# Minibinder variants against a TusA family sulfurtransferase

The target was a sulfurtransferase TusA family protein from Actinomycetes.

Target sequence: MRRAARRRRGGPCRCGRGGSVSGGPVSGGYEVDARGLRCPAPVLRAAVAARALPPGAVLRVLATDPAASVDLPAWARMRGHTVTANERSDDVVVVTVRLGG

Starting binder sequence: NDPNFDRREFERMAQEITNLLVEMIEIIFDIEFGASDEPLSVQIYKFFKLARKARRKIRKLEKKFGKYSEGRRTVRRLKRKRRNTIDYFKKNIL

Folding the sequences together gives this model.
């Protein structure tokens, strides 16, 4: 039964096989793994995850493309979300977004 | 590093271009997930209109800041982001 919840992906989204929300619930929210992906994939994965989450949810997006530190905040602003953290450790960027209404 | 480098204007221009590129990505998302009621032909038109506007703004940024190393690096990254976004659109939408 838990396996049957797997949605049909292989749909039009090319942002990778990462399925629906990569990682799922973590402490304080959801995590999206976009490491190893280049523009536009990190933003597309974030948008997919945000679509499945309610307002107020916290989304952490992990990326290795340095552009993500600029693109994800711009995306969040455009969609009415709030960036609560934008950090880089080693070569990984983590952008944390609180979803708006 | 250059004291004549107008960082405020540079960041404003770079942010404007970033916003255009993200709007292009939003069109890709809307098409792939059926999130817009607009006909596909209109969405394609809007996508390439944004792509042309981004190209013009990148040229302006290059003209004004291309003499600085940070300016050249930023222009290169923006050109690459624009090209990658267009390539994705052509491969997955068209």
């Amino acid at each position: 039964m838990r396996r049957a919840a797997r949605r049909r992906r292989g749909g039009p989204c090319r942002c990778g096989r990462g399925g629906s929300v990569s990682g799922g619930p973590v402490s304080g929210g959801y995590e999206v793994d976009a490491r190893g992906l280049r523009c536009p994939a990190p933003v597309l994965r974030a948008a997919v995850a945000a679509r499945a989450l309610p307002p107020g949810a916290v989304l952490r997006v992990l990326a290795t493309d340095p552009a993500a530190s600029v693109d994800l905040p711009a995306w969040a602003r455009m969609r009415g979300h709030t960036v609560t953290a934008n950090e880089r450790s080693d070569d990984v960027v983590v952008v944390t977004v609180r979803l708006g209404g | 590093n250059d004291p004549n480098f107008d960082r405020r204007e540079f960041e404003r221009m770079a942010q404007e271009i970033t916003n255009l590129l993200v709007e292009m990505i939003e069109i890709i998302f809307d098409i792939e997930f059926g999130a817009s009621d607009e006909p596909l032909s209109v969405q394609i038109y809007k996508f390439f209109k944004l792509a042309r506007k981004a190209r013009r703004k990148i040229r302006k940024l290059e003209k004004k800041f291309g003499k600085y190393s940070e300016g050249r690096r930023t222009v290169r990254r923006l050109k690459r982001k624009r090209r990658n976004t267009i390539d994705y659109f052509k491969k997955n939408i068209l």

None of these binders was made or assayed; all structures and binding effects are predictions.

Round 1. The starting binder, as the first incumbent (the best design so far), received F29K and F33L in helix 1. As a result, predicted affinity was lost. F29 had rested against target A47, V48 and R51, whereas K29 lay against L44 and A47. L33 kept the contact with target V48 but lacked the backbone hydrogen bond to R51. Placing a charge on a largely nonpolar patch was a plausible cost, although the two mutations were not separated. Neither was kept.

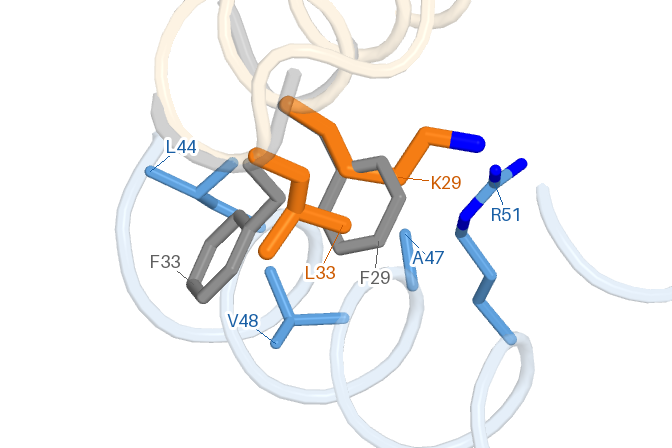
F29K and F33L beside target L44, A47, V48 and R51, with old side chains in gray, new ones in orange and target residues in blue. Each close-up shows one of several predicted models, with close polar atoms joined by dashes; the text follows the consensus of the predictions, so the two can differ.

Round 2. Binding after N19D, in helix 1, was predicted to be stronger. N19 had only grazed target A74, R77 and M78, while D19 formed a salt bridge with R77 and settled against M78. Aspartate is nearly the same size as asparagine, so the benefit probably came from offering a negative charge to the arginine without adding bulk. This variant became the incumbent.

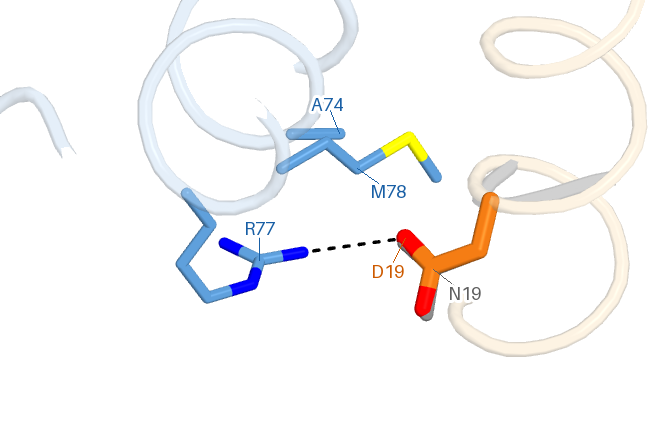
N19D with target A74, R77 and M78.

Round 3. Compared with the incumbent, the helix 1 mutation E32M was computed to be about equivalent. E32 had made marginal contact with target L44, and M32 lay instead against M1, the target's first residue. Chain ends are often mobile, which may explain why this nonpolar contact brought no clear benefit. The binder kept E32.

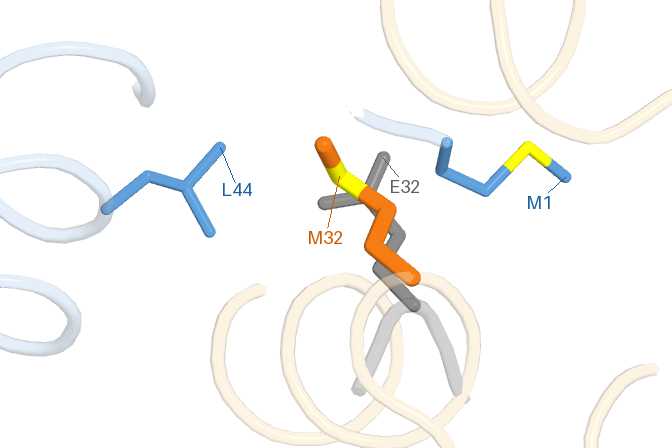
E32M with target M1 and L44.

Round 4. I28L in helix 1 was combined with N84L in helix 3, and the pair lowered predicted affinity. I28 had leaned on target L44, whereas L28 met P40. N84 had skimmed the target loop at R38, C39 and P40, and L84 sat more firmly against R38 and C39. The lost L44 contact may have mattered, or leucine may have suited that partly polar loop poorly. Both mutations were dropped.

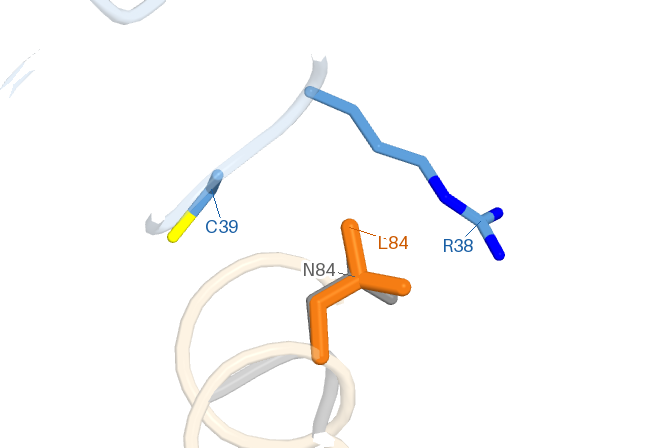
N84L with target R38 and C39.

Round 5. Modelled binding after T18Q and V22M, both in helix 1, was far weaker. Q18 exchanged the threonine's contact with target V70 for a hydrogen bond to D71. M22 kept the valine's target neighbors, D71, A74, W75 and M78, and also reached V43. Elsewhere, binder D19 lost its salt bridge to target R77, and binder E26 lost its hydrogen bond to target W75 and its packing against R79. These losses suggested that one or both longer side chains had unseated a closely fitted stretch of helix. The incumbent stood.

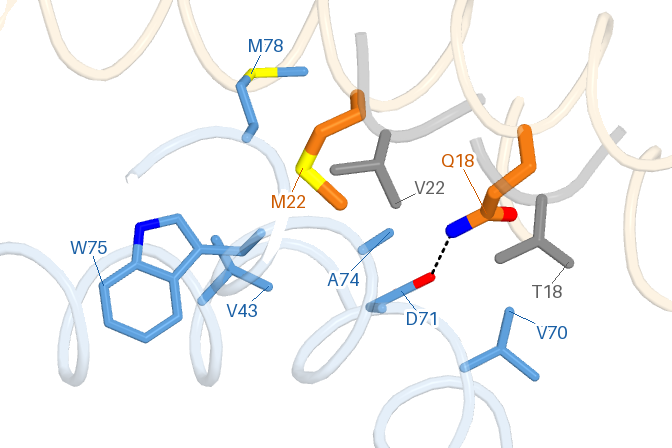
T18Q and V22M with target V43, V70, D71, A74, W75 and M78.

Round 6. Against the incumbent, N84Y in helix 3 came out about level in the prediction. The tyrosine lay against target R38, where the asparagine had only brushed R38, C39 and P40. Aromatic rings often pair well with arginine, but contact with a flexible loop side chain may have been worth little here. N84 was retained.

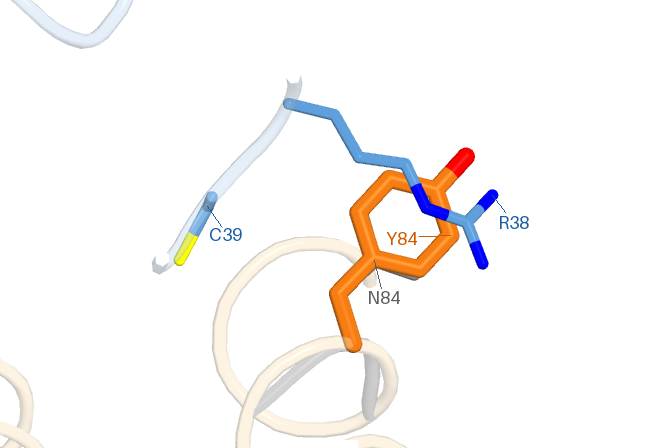
N84Y with target R38 and C39.

Round 7. With Q15E in helix 1, predicted affinity was neither gained nor lost. Q15 had been at the fringe of target A74 and R77, and E15 formed a salt bridge with R77. That arginine already had a partner in binder D19, so a second carboxylate may have had little to add. The mutation was not carried forward.

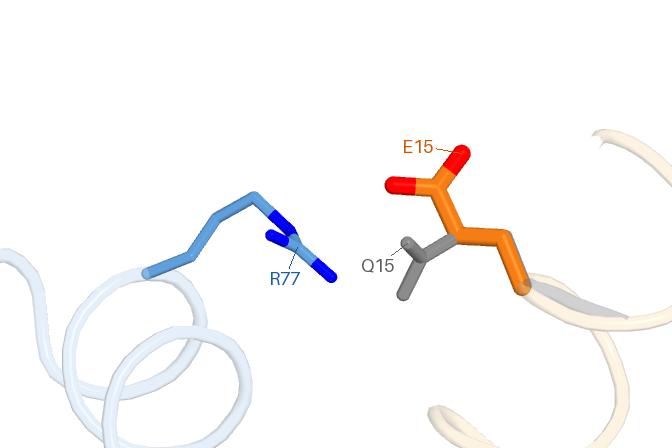
Q15E with target R77.

Round 8. Binding after the helix 1 mutations D19L and F33S was expected to be about the same. L19 gave up the salt bridge to target R77 and only grazed A74, R77 and M78, while binder V22 lost contact with target D71. S33 replaced the ring's packing on target V48 with a hydrogen bond to R51. A gain at position 33 might have offset a loss at 19, but neither mutation was tried alone. The incumbent was unchanged.

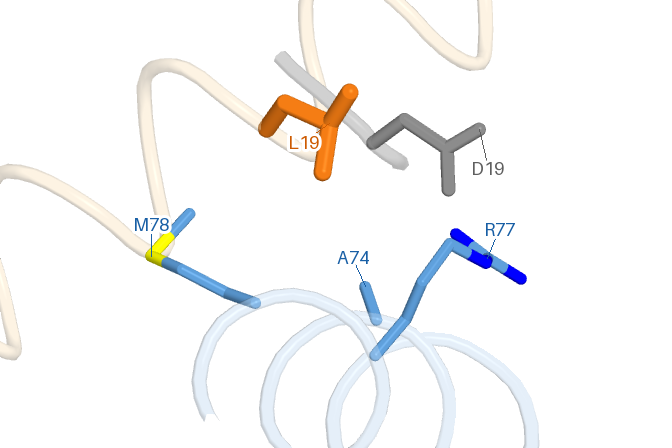
D19L with target A74, R77 and M78.

Round 9. A variant with D19W and I25V, both in helix 1, was predicted to be worse than the incumbent. W19 lay across target R77 and M78 but could not form the salt bridge. V25 touched the same target residues as I25 (P40, V43 and L44) with one carbon fewer. The missing charge, looser filling of that nonpolar patch, or both could have been responsible. The pair was discarded.

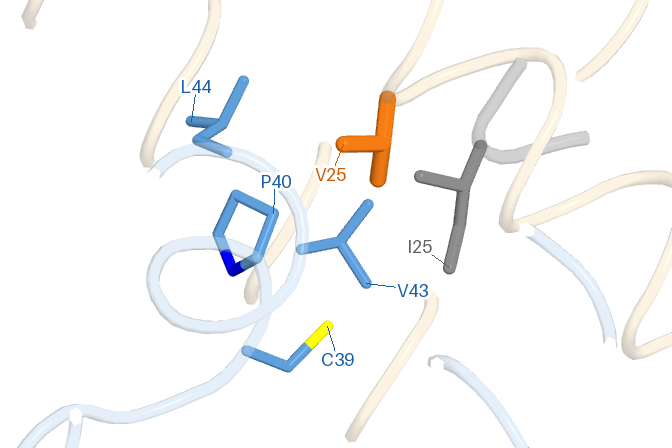
I25V with target C39, P40, V43 and L44.

Round 10. As a result of K81D and Y88E in helix 3, predicted affinity was gained. K81 had touched target C39 and A67 and formed a salt bridge with D71. D81 kept only the C39 contact and sat near the like charges of target D65 and D71. E88 rested against target P40 and L44, as Y88 had. The contacts did not explain the gain, since trading a salt bridge for repulsion would normally be unfavorable. Both mutations joined N19D in the new incumbent.

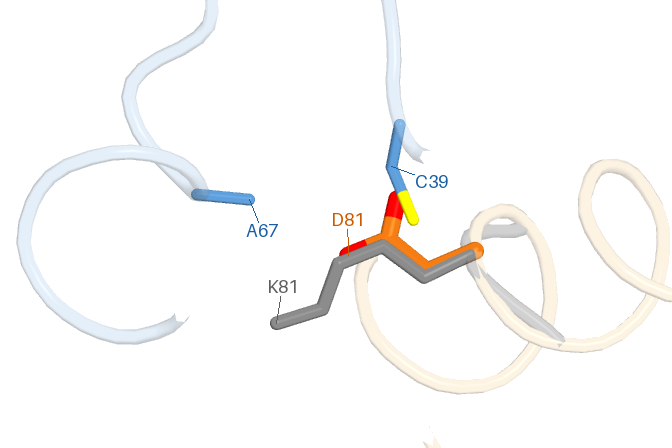
K81D with target C39 and A67.

Round 11. Computed binding after E88Y, which restored the starting residue in helix 3, was about the same. Either side chain lay against target P40 and L44, so this position appeared to tolerate both a ring and an acid. The variant differed from the round 2 incumbent only by K81D, which pointed to that mutation as the source of the gain in round 10. The incumbent kept E88.

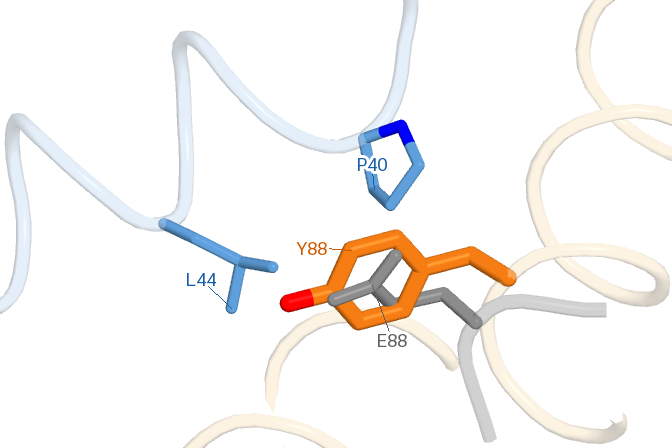
E88Y with target P40 and L44.

Round 12. Relative to the incumbent, L94Q at the binder's C-terminal tip was modelled as roughly equivalent. The leucine had just reached target R3, and the glutamine made similarly faint contact with R9. Binder E88 also lost its contact with target L44, at no evident cost. The terminal residue was probably too peripheral for its polarity to matter, and L94 stayed.

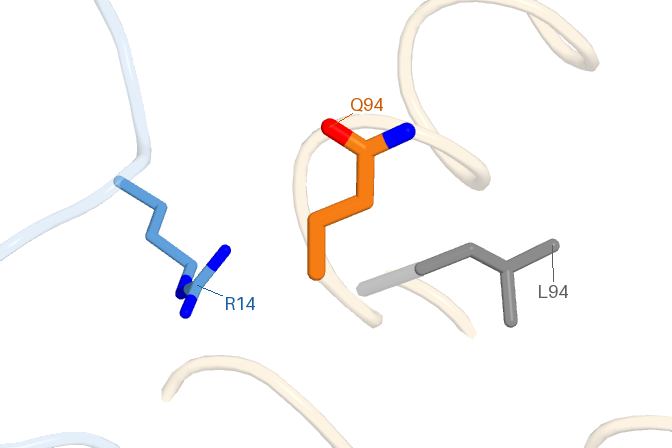
L94Q with target R14.

Round 13. N92Q, near the end of helix 3, left predicted affinity essentially unchanged. N92 had no consistent partner on the target, and the slightly longer glutamine only brushed target R14. The same amide with a little more reach apparently offered nothing useful at this edge of the interface. The mutation was not adopted.

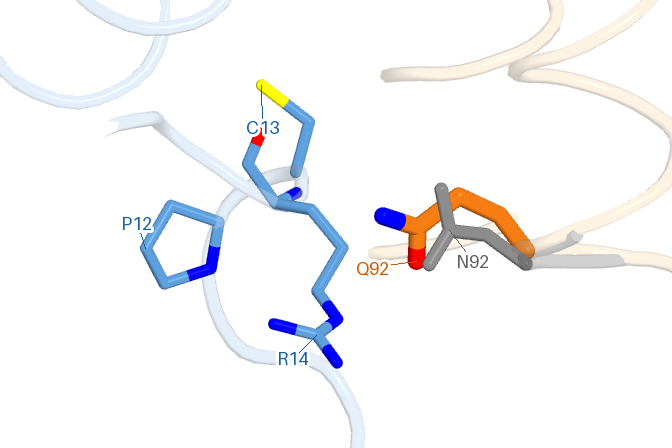
N92Q with target P12, C13 and R14.

Round 14. Binding after D81A in helix 3 was predicted to be far weaker. A81 still touched target C39 and no longer placed a negative charge near D65 and D71, while binder T18 gained contact with target D71. None of this accounted for so large a loss. Alanine may have been too small or too nonpolar for the site, so that removing the repulsion was not enough. D81 remained in the incumbent.

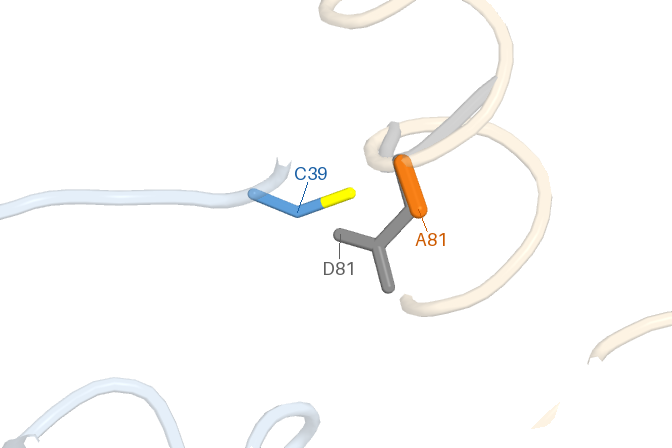
D81A with target C39.

Round 15. Set against the incumbent, D81T with E88Y, both in helix 3, was predicted to be better. T81 held the contact with target C39 without the like charge near D65 and D71, and Y88 covered target P40 and L44 as E88 had. Binder F29 gained contact with target L44 and lost it with R51. Because E88Y alone had been neutral in round 11, D81T was the likely cause, perhaps because threonine is short and polar like aspartate but uncharged. This variant became the incumbent.

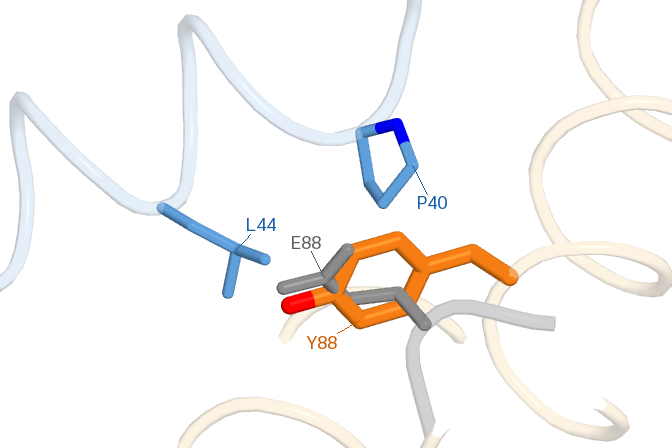
E88Y with target P40 and L44.

Round 16. With L40K in helix 2, modelled affinity was neither gained nor lost. Neither leucine nor lysine made lasting contact with the target, which probably explained the indifference to an added charge, although the binder did shift its position on the target. The mutation was not kept.

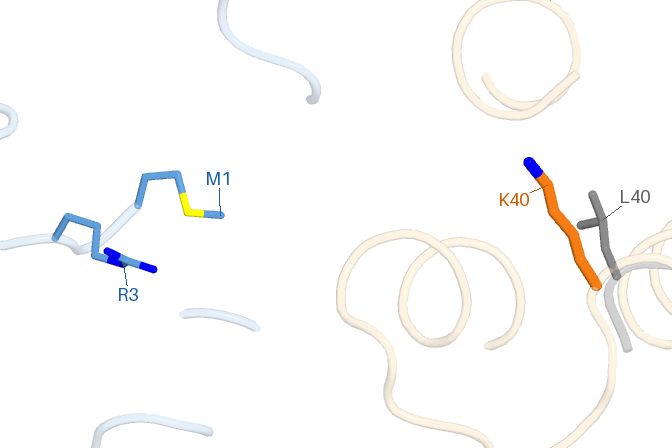
L40K with target M1 and R3.

The best design overall was the one from round 15. It differed from the start by N19D and K81T, position 88 having returned to tyrosine. It was predicted to bind far better than the starting binder, and its interface was modelled with confidence.

Final binder sequence: NDPNFDRREFERMAQEITDLLVEMIEIIFDIEFGASDEPLSVQIYKFFKLARKARRKIRKLEKKFGKYSEGRRTVRRLKRTRRNTIDYFKKNIL

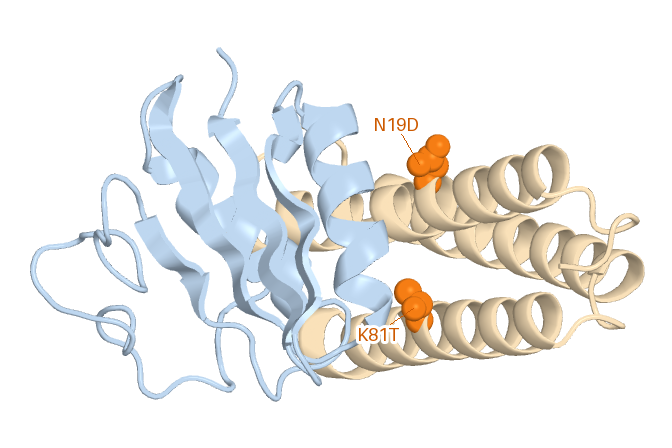
The whole final complex, with the target in pale blue, the binder in pale orange and the side chains changed by N19D and K81T as orange spheres.

For this target, the predictions favored an interface carried mainly by binder helix 1. Its nonpolar residues I25, I28, F29 and F33 covered target P40, V43, L44, A47 and V48. The compact binder residues T18 and V22 fitted against target V70, D71, A74, W75 and M78. Binder acids met the target's arginines, D19 pairing with R77 and both E26 and D30 with R79, while E26 also hydrogen bonded to target W75. Of these acids, only D19 was examined by mutation.

On helix 3, the predictions favored a short polar side chain at binder position 81, next to target C39. Threonine did best, aspartate did better than lysine, and alanine fell far below aspartate. Binder position 88 accepted either tyrosine or glutamate against target P40 and L44. The single mutations tried at binder positions 15, 32, 40, 84, 92 and 94 made little predicted difference, even when they added a contact.

Besides alanine at 81, the predictions argued against four combinations in the binder: longer side chains at 18 and 22, lysine and leucine in place of the rings at 29 and 33, leucines at 28 and 84, and tryptophan at 19 with valine at 25. The blame within each pair remained unresolved. The favored binder kept the nonpolar face of helix 1 intact, with aspartate at 19 and threonine at 81.